Changes to a minibinder against an Aha1-like domain

The target was Activator of Hsp90 ATPase homologue 1/2-like C-terminal domain-containing protein: MMLDPKTDLSFTRRLAAPRALIWECWTSPDHIPHFFIPAPHQVTRCDIDLRVGGRFNTTFLVEGQEMENTGVYLEVVPQTRLVFTDGYSEGWKPAPDPFMTAILDLEDDGAGGTLYTATARHRSPEARKSHEDMGFHDGWGTVADQLERYAQSLS

The starting binder was: SLTVEEKVEEFLSRPVDEQEESFRRSFELDPENSKEAFRLIQEIKKAEKAGDKKKAKKLRKKLRKVLKKVFKRREKGATGYLKFLLERKRGRGR

Predicted starting complex, target first:
């Protein structure tokens, strides 16, 4: 996939867990709450229909406040690529104020682990800058750390 | 969920090569906030290879203090990020 530096935030991490397990964590409603947002904040609901156009809906609890997130999958390539967006809800209903499209690319690292590339793609350079300034790297980096440790706990 | 102190002790319980690899990645992403921990881990690795238990123990005590700061900063940054997302949704709903 080609990155656009004007609209994209991205990083690649080596995760010490097999690619299949990283995929399972990202695609299971039972696993998502264990890593998906920085502790101690909670995912209190996760609703997945894993297909293109299928729903990916979550509820976060952050310092006593609920945050509802609604989205759909755009690509589902097993163990390789997962793309989802808040640009639509199920049924291709356009969202009023989309924020980003998330792109996950998974490759074997040659040593039993995963090269994990996470990309957030935005509507404009201004949205990209705002997201980075407000903590994309801290937030998504923490999630990657939690994912690695959670996946390891499953072996 | 783990406290910052528990996260620090879990990290320190890992093999030193894993600690180094973790902070090599962190240094690439955020060198200013990762460089001292990365340096100390490398120094501990050298001291352990040399069999210098006293030096390794002293360095690990320093590393524990640095890791507390790093993990607290990461936790605050991550919480601030979630609050940004929450405020963004509230702004849309007015």
């Amino acid at each position: 996939m080609m990155l656009d530096p004007k609209t994209d935030l991205s990083f690649t991490r080596r995760l010490a867990a097999p690619r299949a397990l990283i995929w399972e964590c990202w695609t299971s409603p039972d696993h998502i709450p264990h890593f998906f947002i920085p502790a101690p904040h909670q995912v209190t609901r996760c609703d997945i229909d894993l297909r293109v156009g299928g729903r990916f809906n979550t509820t976060f609890l952050v310092e006593g406040q609920e945050m509802e997130n609604t989205g759909v999958y755009l690509e589902v390539v097993p163990q390789t690529r997962l793309v989802f967006t808040d640009g639509y809800s199920e049924g291709w209903k356009p969202a009023p104020d989309p924020f980003m499209t998330a792109i996950l690319d998974l490759e074997d690292d040659g040593a039993g682990g995963t090269l994990y590339t996470a990309t957030a793609r935005h509507r404009s350079p201004e949205a990209r800058k705002s997201h980075e300034d407000m903590g994309f790297h801290d937030g998504w980096g923490t999630v990657a750390d939690q994912l690695e440790r959670y996946a390891q706990s499953l072996s | 969920s783990l406290t910052v102190e528990e996260k620090v002790e879990e990290f320190l319980s890992r093999p030193v090569d894993e600690q180094e690899e973790s902070f090599r990645r962190s240094f690439e992403l955020d060198p200013e906030n990762s460089k001292e921990a990365f340096r100390l881990i490398q120094e501990i690795k050298k001291a352990e290879k040399a069999g210098d238990k006293k030096k390794a123990k002293k360095l690990r005590k320093k590393l524990r203090k640095v890791l507390k700061k790093v993990f607290k900063r990461r936790e605050k940054g991550a919480t601030g990020y979630l609050k940004f997302l929450l405020e963004r949704k509230r702004g849309r709903g007015r």

All structures and shifts in binding were predicted by computation, and none was confirmed by measurement.

The first design, L86I with K89N, was predicted to bind worse than its parent (the best design so far, here the starting binder). In the binder's fourth helix, L86 had rested on target Q65 and M67, while K89 reached M67, N69 and the E68 backbone. The variant gave no reliable pose, so we can only infer that β-branching or shorter reach suited these target strands poorly.

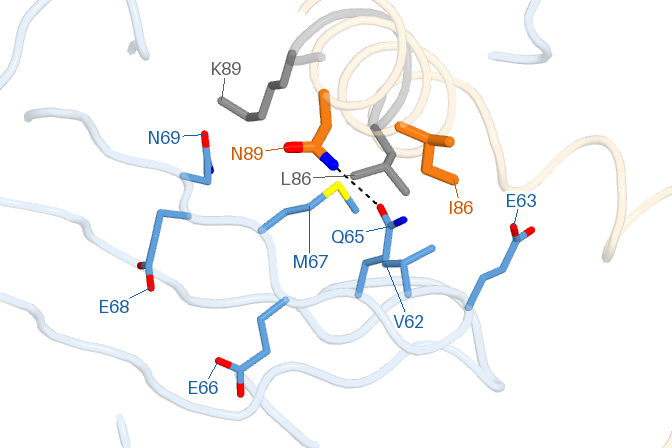
L86I and K89N beside target Q65, M67, E68 and N69, with old side chains gray, new ones orange and target residues blue. Dashes in these pictures mark polar contacts in a single prediction; only those that persist from model to model count as bonds in the text.

Next came Y81M with F84A, which hurt predicted binding. Binder Y81 had hydrogen-bonded to target H131 and W140 and lain against G135, F136 and G139, while its neighbor F84 covered target F99, H131 and M134. With both rings gone, the binder could not be placed confidently, and the cost could not be divided between them.

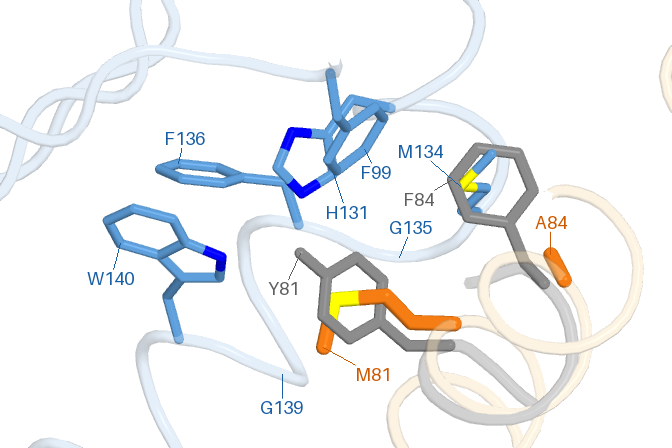
Y81M and F84A near target F99, H131, M134 and W140.

For E28P, the computed consequence was a gain in binding. This binder loop position had made no lasting contact, but the proline settled against target E132 and D133. Removing a negative charge near two carboxylates may have helped, as may stiffening the loop, although binder E10 lost its salt bridge to target R149. This design became the parent.

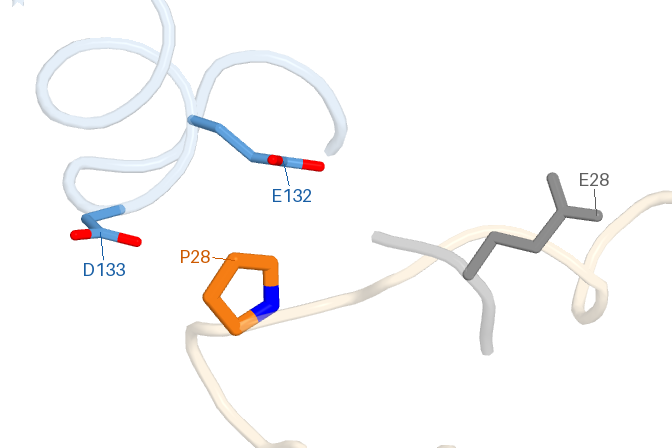
E28P by target E132 and D133, with the old binder laid onto the new pose.

V8A, T79H and K83R together lowered predicted affinity. Binder V8, in the first helix, had no regular contact, but T79 had hydrogen-bonded to target H41 and K83 had paired with target E63. No trustworthy pose emerged, so the contacts could not explain the loss.

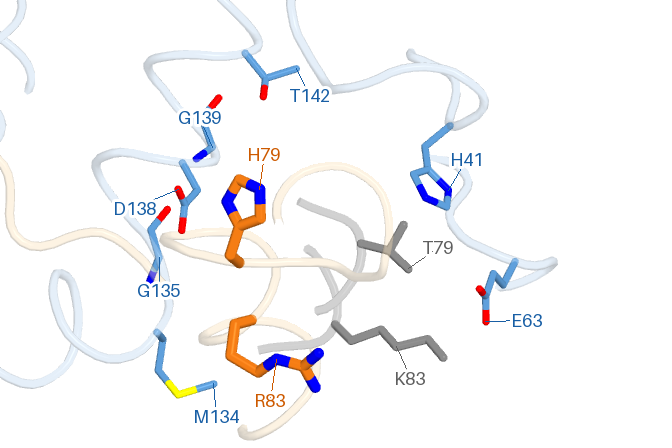
T79H and K83R near target H41 and E63, with the variant laid onto the parent's pose.

When F27R, I44V and F84R were introduced, the modelled binding tightened. In the binder loop, R27 kept the phenylalanine's contact with target H137, hydrogen-bonded to it and added a salt bridge to target E132. Binder R84 gave up target F99 but hydrogen-bonded to the M134 backbone, while position 44 stayed off the interface. Arginine plausibly suited this acidic stretch, but the pose also shifted, and no single change could be credited. All three were carried forward.

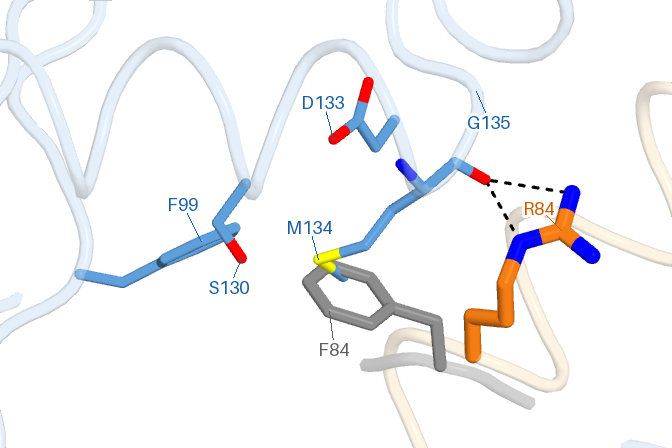
F84R near target F99, D133 and M134.

With Y81N, predicted affinity sank far below the parent's. The tyrosine had spread across the target from H131 to W140, hydrogen-bonding to both, and without it no dependable pose was found. Asparagine can hydrogen-bond too, but presumably lacked the reach and the flat surface to cover target G135 and G139.

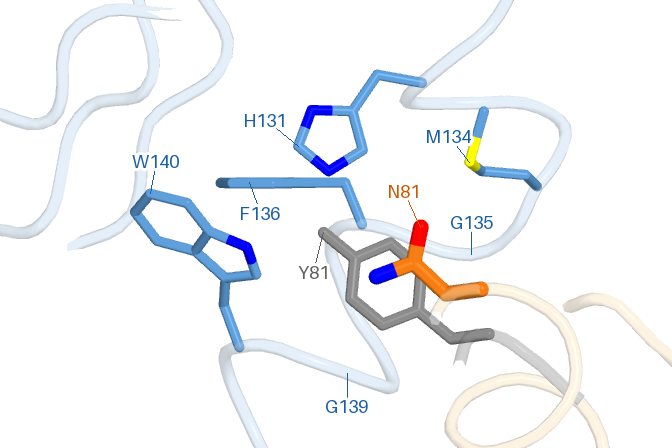
Y81N among target H131, G135, G139 and W140.

The design with S34E, T79H and R84A was predicted to bind better. Binder H79 preserved the hydrogen bond to target H41, and A84 still touched target M134, though without arginine's backbone bond. Position 34, in the third helix, made no persistent contact either way. Binder L86 picked up target V62, while R27 lost its hydrogen bond to target H137. These exchanges did not clearly explain the gain, but showed that position 84 could manage without a large side chain. This became the parent.

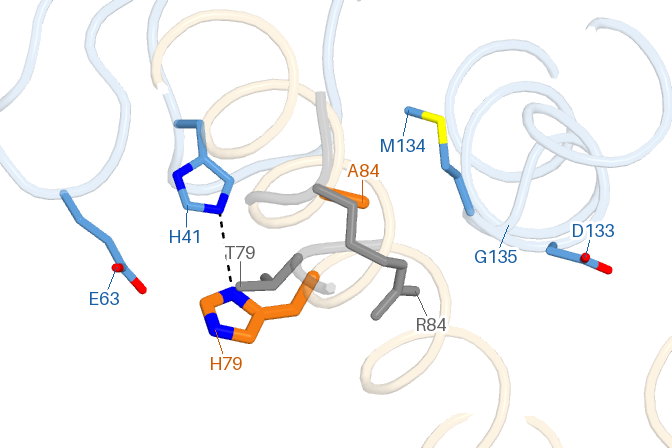
T79H and R84A near target H41, E63 and M134.

Then there was R25L with R27S and R88I, which badly hurt predicted binding. Binder R88 had formed a salt bridge with target D97 and leaned on F99, whereas isoleucine held neither. In a shifted pose, binder L25 lay on target S130 instead of R13, S27 left target H137 and only grazed M134, and the contacts with target R149 disappeared. Stripping three positive charges from a binder facing several acidic residues was a plausible cause.

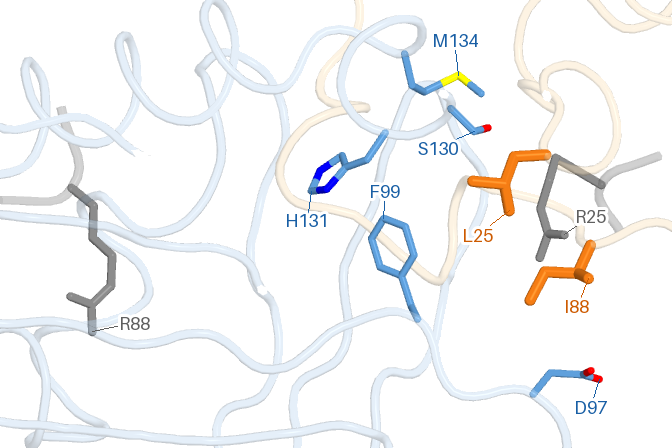
R25L and R88I with target D97, F99 and S130, the old binder laid onto the new pose.

The computed result of E21N with R73K was a gain. In the second helix, binder N21 stayed against target R14 but lost the glutamate's salt bridge, and K73 dropped the arginine's marginal contact with target D138. Neither explains an improvement directly. The benefit may have lain elsewhere, as binder E18 gained a hydrogen bond to target Q152, R25 met target G141 and H79 met target E63. Both changes were kept.

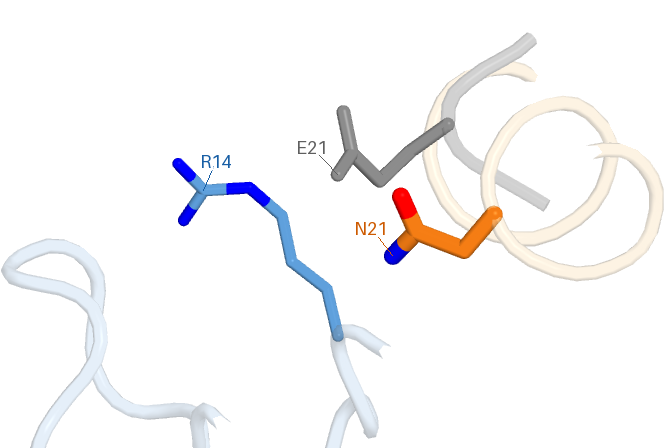
E21N beside target R14.

L82I left predicted affinity about where it was. Isoleucine sat against the same target residues as leucine, I37, P38, H41 and V62, suggesting that this largely hydrophobic patch accepted either shape. The parent kept its leucine.

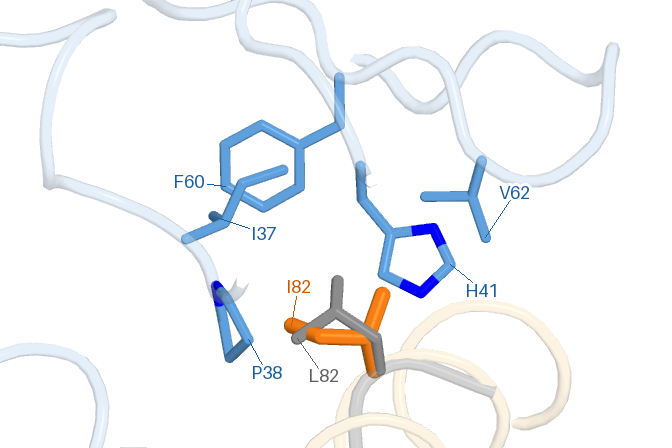
L82I among target I37, P38, H41 and V62.

On introducing S26Y, we saw much looser binding in the model. The serine, in the binder loop, had hydrogen-bonded to target H137, whereas tyrosine merely brushed H137 and G141. The ring apparently cost that bond and found no useful packing in return.

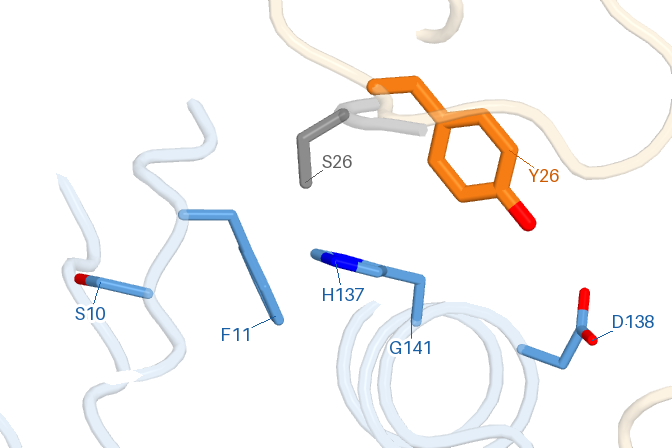
S26Y near target H137, D138 and G141.

For S22P, L82M and K89Q, expected affinity fell far below the parent's. Locally, little looked amiss: binder M82 kept leucine's partners and added target F60, and Q89 kept lysine's and added a hydrogen bond to target N69. Binder S22 had only skimmed target R13 and D145, but proline there may have distorted the second helix, since nearby E18 lost target A16 and Q152. That change was not tested alone.

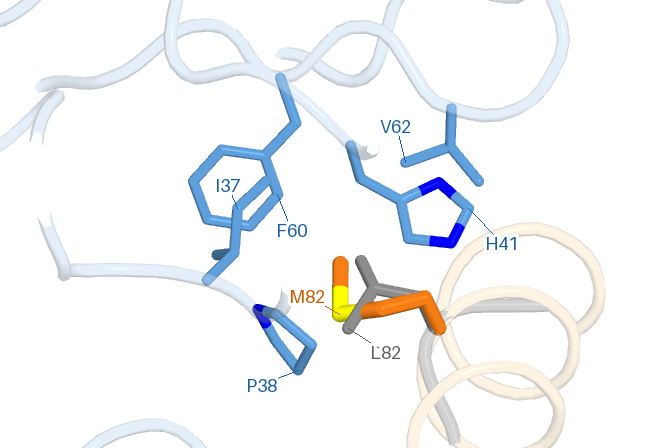
L82M among target I37, P38, H41, F60 and V62.

The Y81M design was predicted to bind far worse. Methionine still lay on target M134, G135, G139 and W140 and made a backbone hydrogen bond to M134, but it lost F136 and the tyrosine's hydrogen bonds to H131 and W140. Taken with Y81N, this suggested that neither a polar group nor a hydrophobic chain alone could replace a ring bearing a hydroxyl.

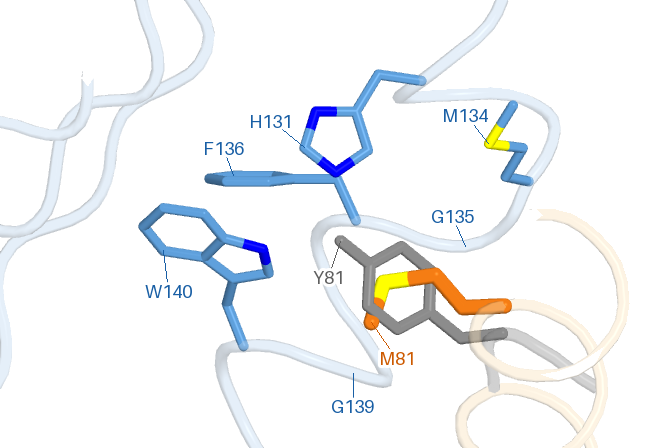
Y81M among target H131, M134, F136 and W140.

Next, S26A with R88A and R92L weakened predicted binding. Binder A26 lost the hydrogen bond to target H137, and A88 lost target F99 and the bond to the P98 backbone. Near the end of the fourth helix, L92 still touched target D97 but could not keep arginine's salt bridge. Each change removed a polar interaction, so any could have contributed.

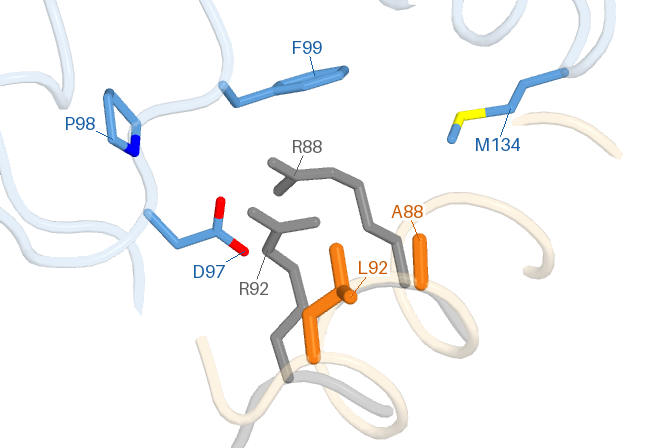
R88A and R92L near target D97, P98 and F99.

S26A with L85Q brought a computed loss in binding. Again the bond to target H137 went. Binder L85 had nestled among target M67, F99 and M134, while glutamine kept only F99. A polar amide probably suited that greasy cluster poorly, though its effect was not separated from that of S26A.

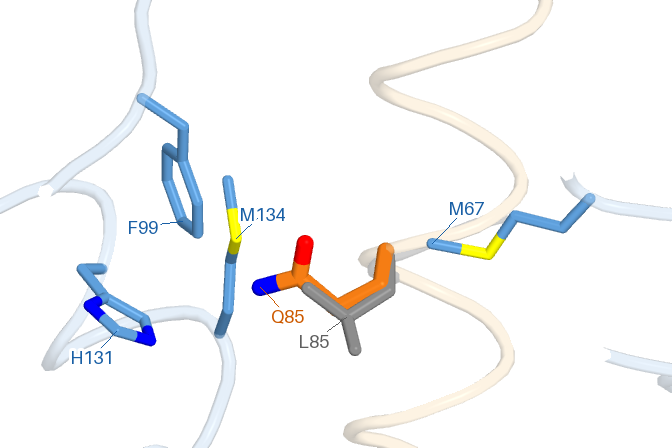
L85Q among target M67, F99 and M134.

The best design overall was the one completed by E21N and R73K. It also carried F27R, E28P, S34E, I44V, T79H and F84A, had a confidently modelled interface, and was predicted to bind far better than the start.

Its sequence was: SLTVEEKVEEFLSRPVDEQENSFRRSRPLDPENEKEAFRLIQEVKKAEKAGDKKKAKKLRKKLRKVLKKVFKKREKGAHGYLKALLERKRGRGR

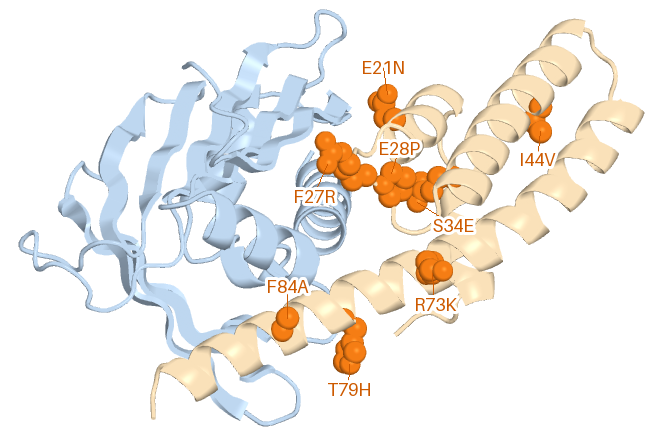
The final complex, with the target pale blue, the binder pale orange and side chains that differ from the start as orange spheres.

For this target, the predictions favor a binder anchored by its fourth helix. The clearest need is tyrosine at 81, covering target G135 and G139 and hydrogen-bonding to H131 and W140. Leucine or isoleucine serves at 82, against target I37, P38 and V62. Evidence from combined changes supports leucine at 85 among target M67, F99 and M134, keeping L86 and K89 along the target strands, and arginines at 88 and 92 near target D97. Position 84 can be as small as alanine, and threonine or histidine at 79 can bond to target H41.

In the binder loop, the predictions favor serine at 26 for target H137, proline at 28 and, less certainly, arginines at 25 and 27 near target D145 and E132. They argue against replacing Y81 or putting a bulky ring at 26 and, more tentatively, against proline within the second helix, a polar residue at 85, or removing the positive charges that face the target's acidic patches.